# Mutating a helical minibinder against a DUF2019 protein

The target is a DUF2019 domain-containing protein from Eubacteriales, possibly one domain of it.

Target sequence: MEQVQRLIEEFITACMRLQESEEAGDYKTTNLQYDKLKKIRANLRTIGKHAFEEIIPLISNENIYVRYNAAFSIIPIEPEKARNTLNEIANSRGIIAFTSKMTLQEWDNGNLKFD

Starting binder, 72 residues: ESSEEIIRIAIILFRAYAQKNEESLEEILEEYEGELDKIAELFRRALKEDDNEDDEDSKLVEKLIQLIEEYI

Computed backbone of the complex, before any changes:
Amino acid sequence: MEQVQRLIEEFITACMRLQESEEAGDYKTTNLQYDKLKKIRANLRTIGKHAFEEIIPLISNENIYVRYNAAFSIIPIEPEKARNTLNEIANSRGIIAFTSKMTLQEWDNGNLKFD
Amino acid sequence: ESSEEIIRIAIILFRAYAQKNEESLEEILEEYEGELDKIAELFRRALKEDDNEDDEDSKLVEKLIQLIEEYI
């Protein structure tokens, strides 16, 4: 339980760092944070379904990058919630809205692959 | 098989182009050269599904596709 809570906190932290690096145009740090999120998802999956499901509440986080990455992560387990969240983000402003639009596009076209 | 990666790189490239950050743009094009065909296809799909072809994002995407095609 402490391990899962720590991974969720790391997920949130990585998303906030991702926002900072993306807004600064620091694409190498942006890539590092996406890789970290990928590892966090993998660790949560290794622990179990219950651990991975702890990402679900993050779709309501105050930070839009947290919401985007949580929604992306839960597509395989909560597709309706993921789609609703991605649509809300896509209708917002900034580069994350564009990212969400492209994610929805690739999902609808059958091009998204999940770990 | 990294659809997340292709979207990520596409967004990174889009941001560099939109910010007129030519140094980063050149580095990204070189680093991800092997993936540029997939990125261009992703952008073409985005234009196809957007009925508002005159918005600023669509115009940027069109120019970015041309840039990518010339680079390849």

The site is mostly helical. One side presents target Y27, T30, N31 and Y34 near the charged E22, D35, K38 and R41. The other has a hydrophobic patch of I95, F98 and M102, bordered by T99, K101, Q105, E106 and a loop around L112. Binder helix 1 contacts both sides, with support from helices 2 and 3.

All structures here are computed, and every verdict on binding comes from a predicted assessment of the interface, with nothing measured. Each step mutates the baseline, the best design so far. Mutated residues belong to the binder, and the partners they contact belong to the target.

## Helix 1 and its neighbors on helix 2

Step 1 makes S3F and F14V. Near the start of helix 1, S3 rests on L112 and hydrogen-bonds to the K113 backbone, while F14 lies against I95 and F98. The predicted effect is strongly negative. F3 reaches T103, E106 and L112 but cannot form the hydrogen bond, and V14 touches only I95. Losing either the polar anchor or the aromatic contact with F98 could be responsible.

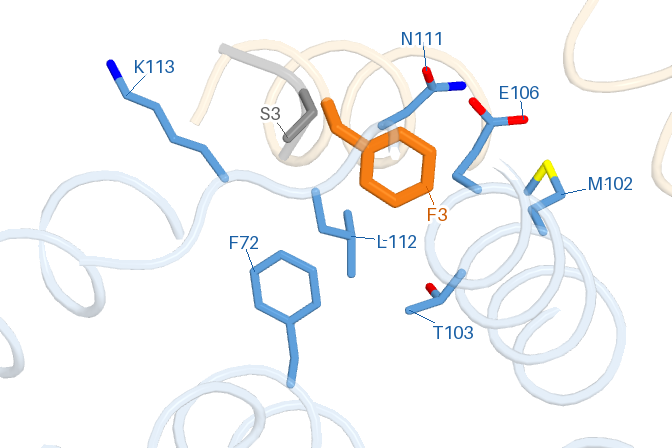
S3F near target E106, L112 and K113, with the old side chain gray, the new one orange and target residues blue. Here and below, any dashes link polar atoms that lie close in one sampled model; some don't hold up in repeat predictions, and the text doesn't count them.

Step 2 pairs E4D with L42S. E4 forms a salt bridge with R41 and touches F72. On helix 2, L42 covers M102 and E106, and its backbone hydrogen-bonds to Q105. The variant ranks worse. D4 keeps F72 but loses R41, and S42 trades the leucine's contacts for a hydrogen bond to E106. A small hydroxyl is probably a poor substitute for nonpolar cover on M102, though the lost salt bridge may also count.

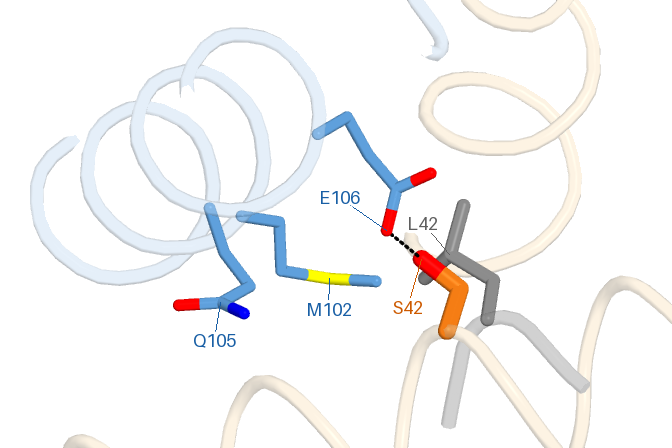
L42S beside target M102, Q105 and E106.

Step 3 is S24Y, at a helix 2 serine that only grazes Y27. The mutation is predicted to be tolerated, with no real gain, so the baseline stays. The new ring lies against Y27, while binder R15 loses touch with I95. Extra contact at this edge seems to add little.

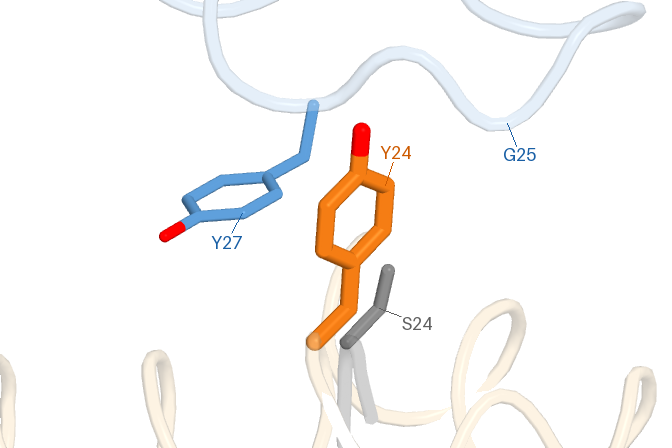
S24Y with target G25 and Y27.

In step 4, R8T replaces a helix 1 arginine that hydrogen-bonds to N31, leans on Y34 and forms a salt bridge with D35. This is expected to hurt. T8 still touches Y34 and hydrogen-bonds to it, but no longer contacts N31 or D35. The position probably needs a longer polar side chain to span this surface.

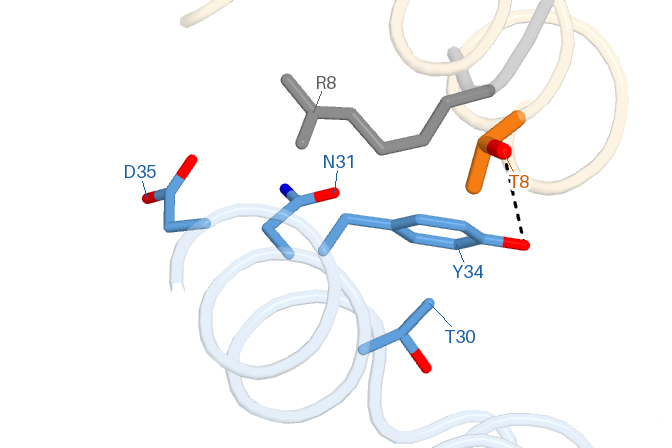
R8T facing target N31, Y34 and D35.

Step 5 combines S3L and R45H. S3 is the contact with L112 and the K113 backbone, and R45 on helix 2 pairs with E106. Together the mutations are predicted to destabilize the complex. L3 meets E106, N111 and L112 without a hydrogen bond, and H45 has only a backbone hydrogen bond to Q105. Histidine is shorter than arginine and mostly neutral, which may explain the missing salt bridge, but either mutation could carry the cost.

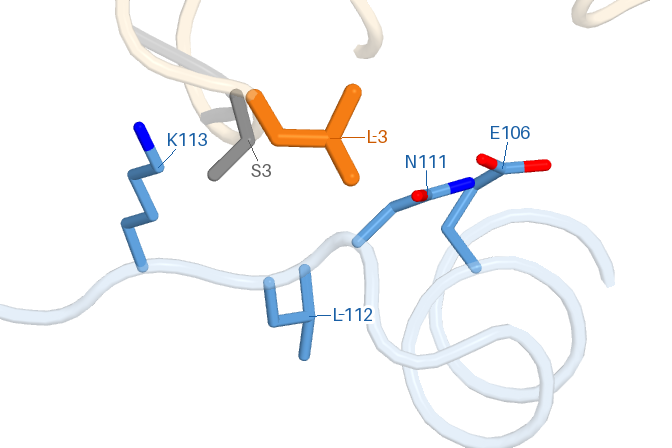
S3L among target E106, N111, L112 and K113.

Step 6 tries S3D, at the same loop contact, with F43M, whose original ring on helix 2 sits against F98 and M102. The pair is predicted to be highly damaging. D3 touches N111 and L112 but lacks the K113 hydrogen bond, and may sit uncomfortably near the acidic E106. M43 makes no lasting contact, and binder F14 also loses F98. Weaker aromatic packing is a plausible cause, although serine 3 has never been replaced alone and its share is unclear.

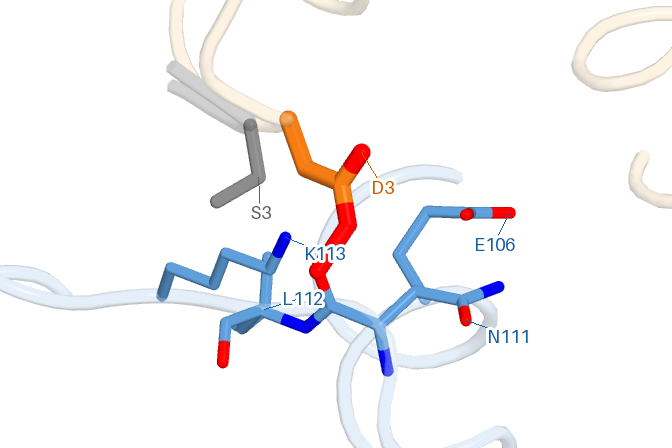
S3D near target E106, N111, L112 and K113.

## Around F98 and Y27

Step 7 makes R8K and D57E. R8 spans N31, Y34 and D35, while D57 on helix 3 just brushes F98. The variant ranks better, and both mutations enter the baseline. K8 keeps the N31 hydrogen bond and the Y34 contact, so the D35 salt bridge it gives up appears dispensable. E57, longer by a methylene, lies against F98 and forms a salt bridge with K101. That added reach is a likely source of the gain, though it is not tested separately.

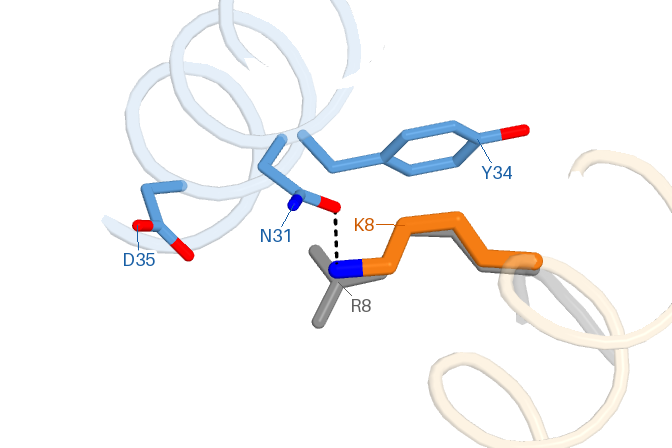
R8K facing target N31, Y34 and D35.

Step 8 is A46F. This helix 2 alanine contributes only a backbone hydrogen bond to Q105. The mutation is predicted to stabilize the complex and is carried forward. F46 preserves that bond and lays its ring against F98, M102 and Q105, while binder I11 loses M102. The ring probably covers nonpolar surface that a methyl group cannot reach.

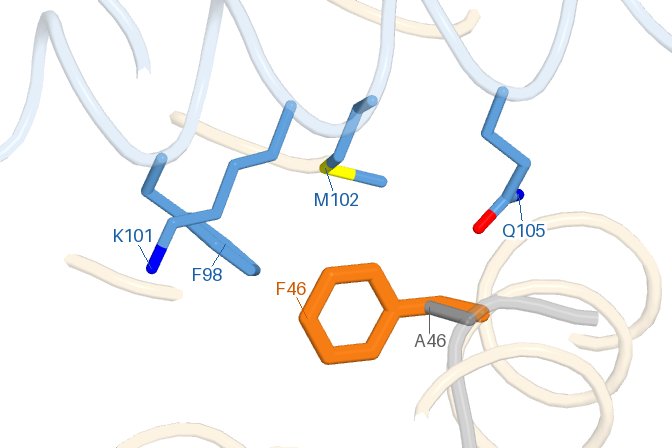
A46F with target F98, K101, M102 and Q105.

Step 9 brings I12M and E49L. I12 on helix 1 rests against Y27 and T30, and E49 on helix 2 hydrogen-bonds to N109. The predicted effect is negative. M12 holds Y27 but exchanges T30 for N31, and L49 touches Q105, with no polar side-chain group to offer N109. Both lost contacts are candidate explanations.

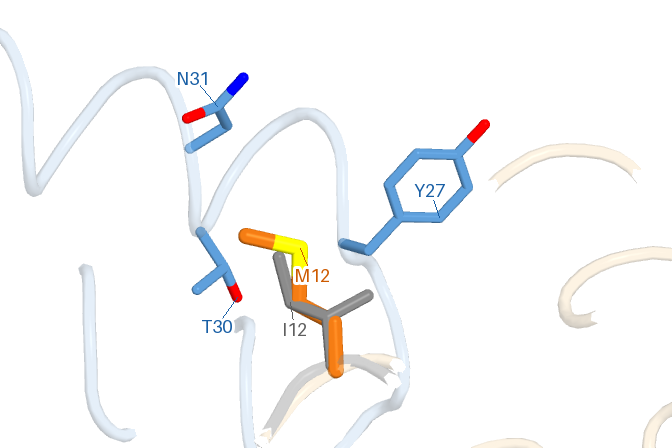
I12M beside target Y27, T30 and N31.

Step 10 makes I7A and E49V. I7 on helix 1 lies against E106, and E49 is the partner of N109. The variant ranks far worse. Its placement on the target is too uncertain for new contacts to be read. Alanine may leave a gap under helix 1, and valine removes a hydrogen-bonding group, but these are inferences from chemistry alone.

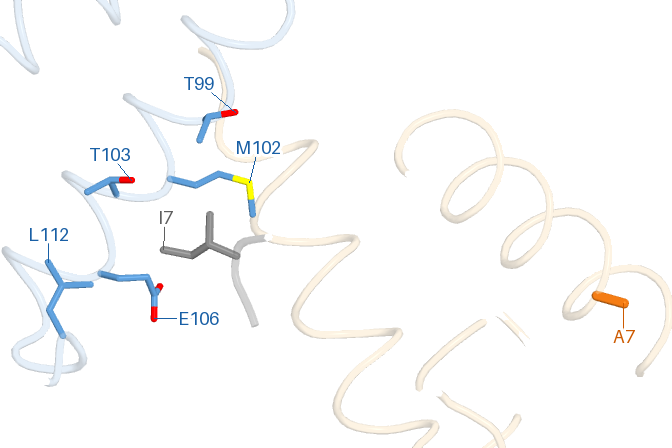
I7A, overlaid on the baseline pose, near target T99, M102, T103 and E106.

In step 11, E27I replaces a helix 2 glutamate that hydrogen-bonds to the target's Y27. The predicted effect is neutral, and the mutation is not kept. I27 makes only glancing contact with the tyrosine. The hydrogen bond seems to be worth little, perhaps because water can replace it.

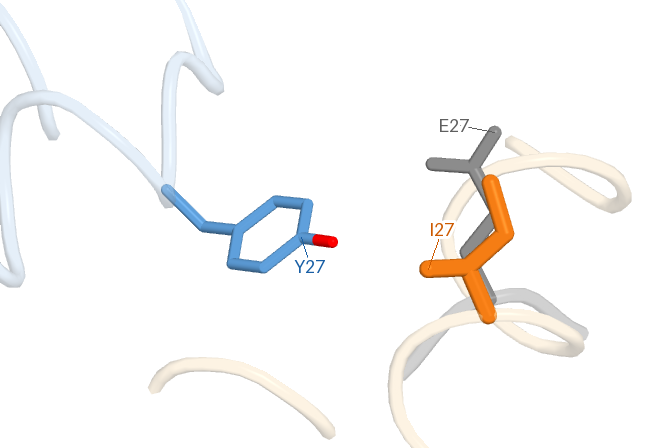
E27I next to target Y27.

Step 12 combines K8S and F14L. K8 hydrogen-bonds to N31 and touches Y34, while F14 now contacts F98. This is expected to hurt badly. S8 retains Y34 but loses N31, as threonine did, and L14 still touches F98 without an aromatic ring. Farther away, binder L42 and F46 lose their backbone bonds to Q105, and binder E57 parts from K101. The smaller side chains may let the whole binder shift.

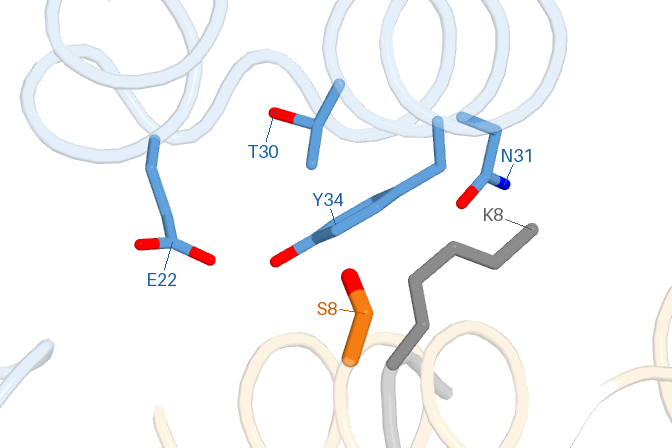
K8S with target E22, T30, N31 and Y34.

Step 13 makes I12V and E57M. I12 covers Y27 and T30, and E57 contacts F98 and pairs with K101. The combination is predicted to be damaging. V12 reaches only Y27, and the uncharged M57 keeps F98 without the salt bridge. Binder S3 also loses its hold on the target loop. Reduced coverage at 12 and lost charge at 57 could each contribute.

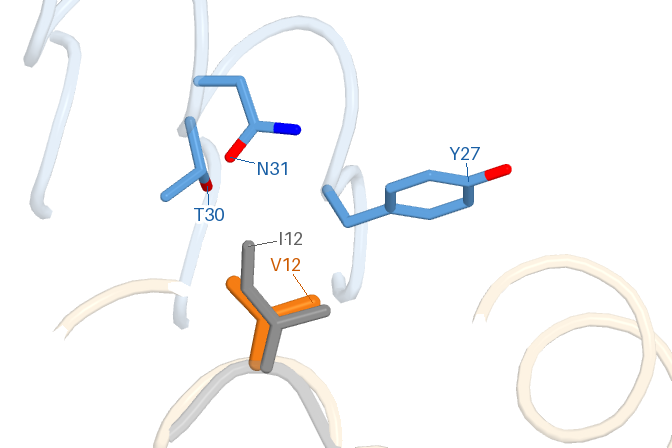
I12V beside target Y27, T30 and N31.

## The I95 side and the flanks of the interface

Step 14 introduces I11T and R15N on helix 1. I11 sits against I95, F98 and T99, while R15 touches E22 and I95 and hydrogen-bonds to the E22 backbone. The pair is predicted to be advantageous and joins the baseline. T11 gives up F98 but keeps I95 and hydrogen-bonds to T99. N15 preserves the backbone bond and the I95 contact, and binder A10 and F14 pick up M102 and I95, respectively. Smaller polar residues may seat the helix better, though neither can be credited alone.

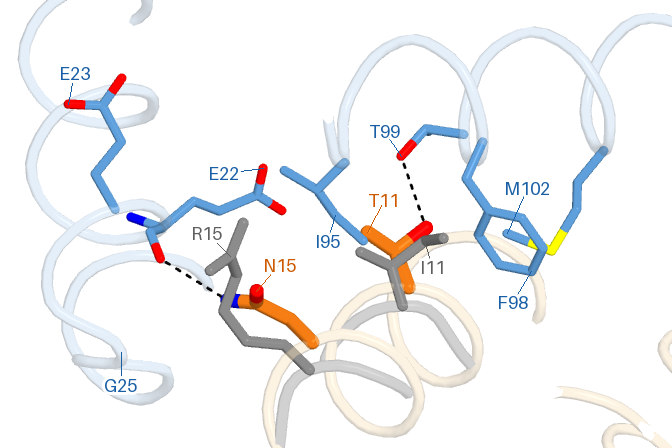
I11T and R15N near target E22, I95, F98 and T99.

Step 15 tries N15K and E57W. N15 contacts I95 and the E22 backbone, and E57 contacts F98 and K101. The predicted effect is negative. K15 touches only E23, and binder Q19 loses its hydrogen bond to the E23 backbone. W57 spreads over A97, F98 and K101 but cannot form a salt bridge. The broader nonpolar contact apparently fails to repay the lost polar interactions.

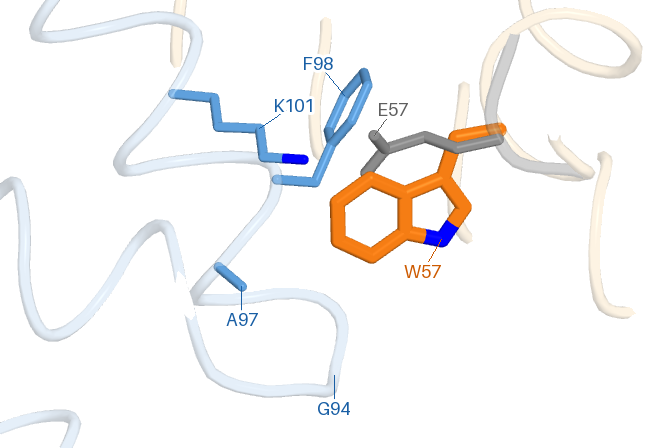
E57W against target A97, F98 and K101.

Step 16 is E4D alone. In this baseline, E4 touches K38 and F72 and forms a salt bridge with R41. The mutation is predicted to be tolerated, leaving the baseline unchanged. D4 keeps F72 and pairs with K38 instead, so either acid seems able to find a basic partner. This points toward L42S as the liability in step 2, although the surrounding design has since changed.

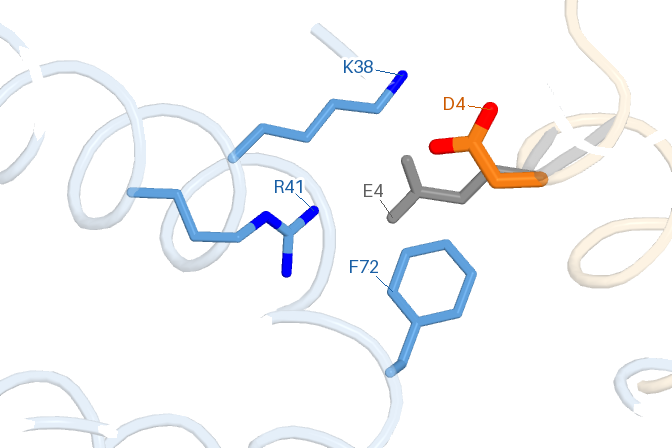
E4D with target K38, R41 and F72.

Step 17 makes I12F and A18K on helix 1. I12 lies against Y27 and T30, and A18 has no persistent partner. The variant is expected to help, and both mutations are kept. F12 covers Y27, T30 and N31, retaining the T30 contact that methionine and valine lost. Binder E27 and E31 gain contacts with Y27, although binder K8 now lies near the like-charged K38. K18 stays off the target, making the ring the likelier contributor, but an indirect effect of the lysine remains possible.

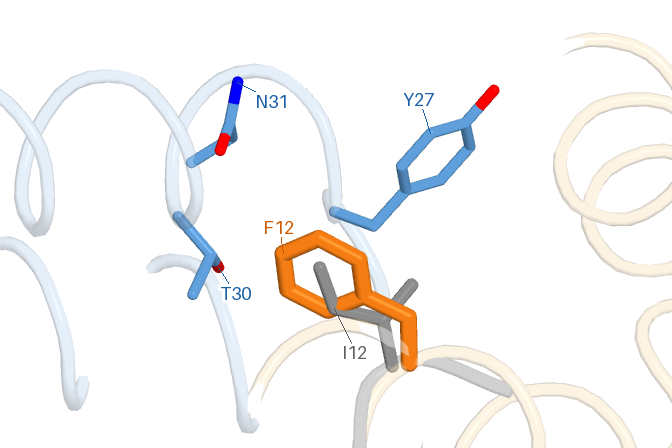
I12F beside target Y27, T30 and N31.

Step 18 makes I39V and A40I, at helix 2 positions with no stable target contact. The variant ranks about level with the baseline and is not adopted. Neither new side chain engages the target, which probably explains the lack of change.

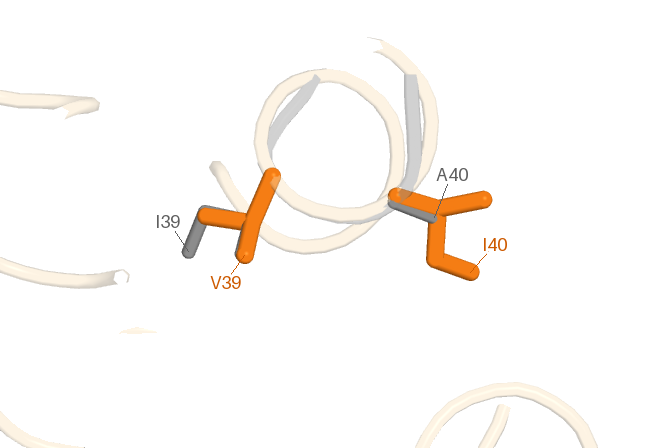
I39V and A40I, with no target residue near enough to show.

## What the target wants

The best design is the one from step 17, carrying R8K, I11T, I12F, R15N, A18K, A46F and D57E. It ranks far better than the start, and its interface is predicted with confidence.

Final binder: ESSEEIIKIATFLFNAYKQKNEESLEEILEEYEGELDKIAELFRRFLKEDDNEDDEESKLVEKLIQLIEEYI

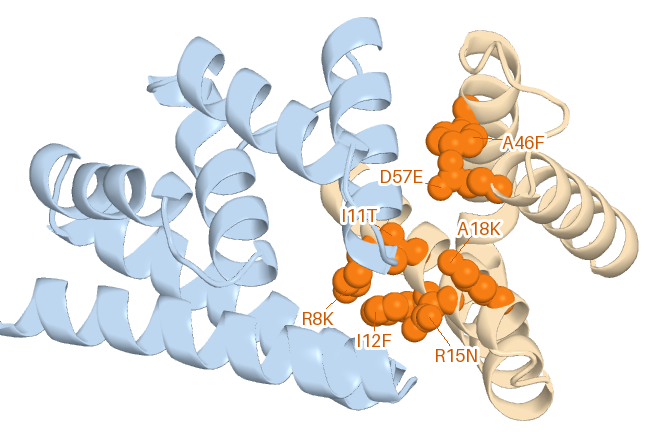
The final complex, with the target pale blue, the binder pale orange and side chains that differ from the start as orange spheres.

The predictions favor nonpolar cover for the target's I95, F98 and M102 patch, supplied by phenylalanines at binder 14, 43 and 46, leucine at 42 and isoleucine at 7. On the other side, they favor an aromatic at binder 12 spanning target Y27, T30 and N31. The clearest single gain is A46F, since most other preferences come from paired mutations.

Around these contacts, the predictions favor polar side chains of the right reach. Binder 8 needs a long donor such as lysine for target N31. Binder T11 suits target T99, and binder N15 and S3 suit exposed target backbone. Binder E57, R45 and E49 complement target K101, E106 and N109, respectively, and either acid serves at binder 4.

The changes to avoid, by these predictions, are shortening binder 7, 8 or 42, removing the rings at 14 or 43, replacing serine 3, and trading the glutamates at 49 or 57 for hydrophobic residues. The substitutions tried at binder 24, 27, 39 and 40 make little predicted difference.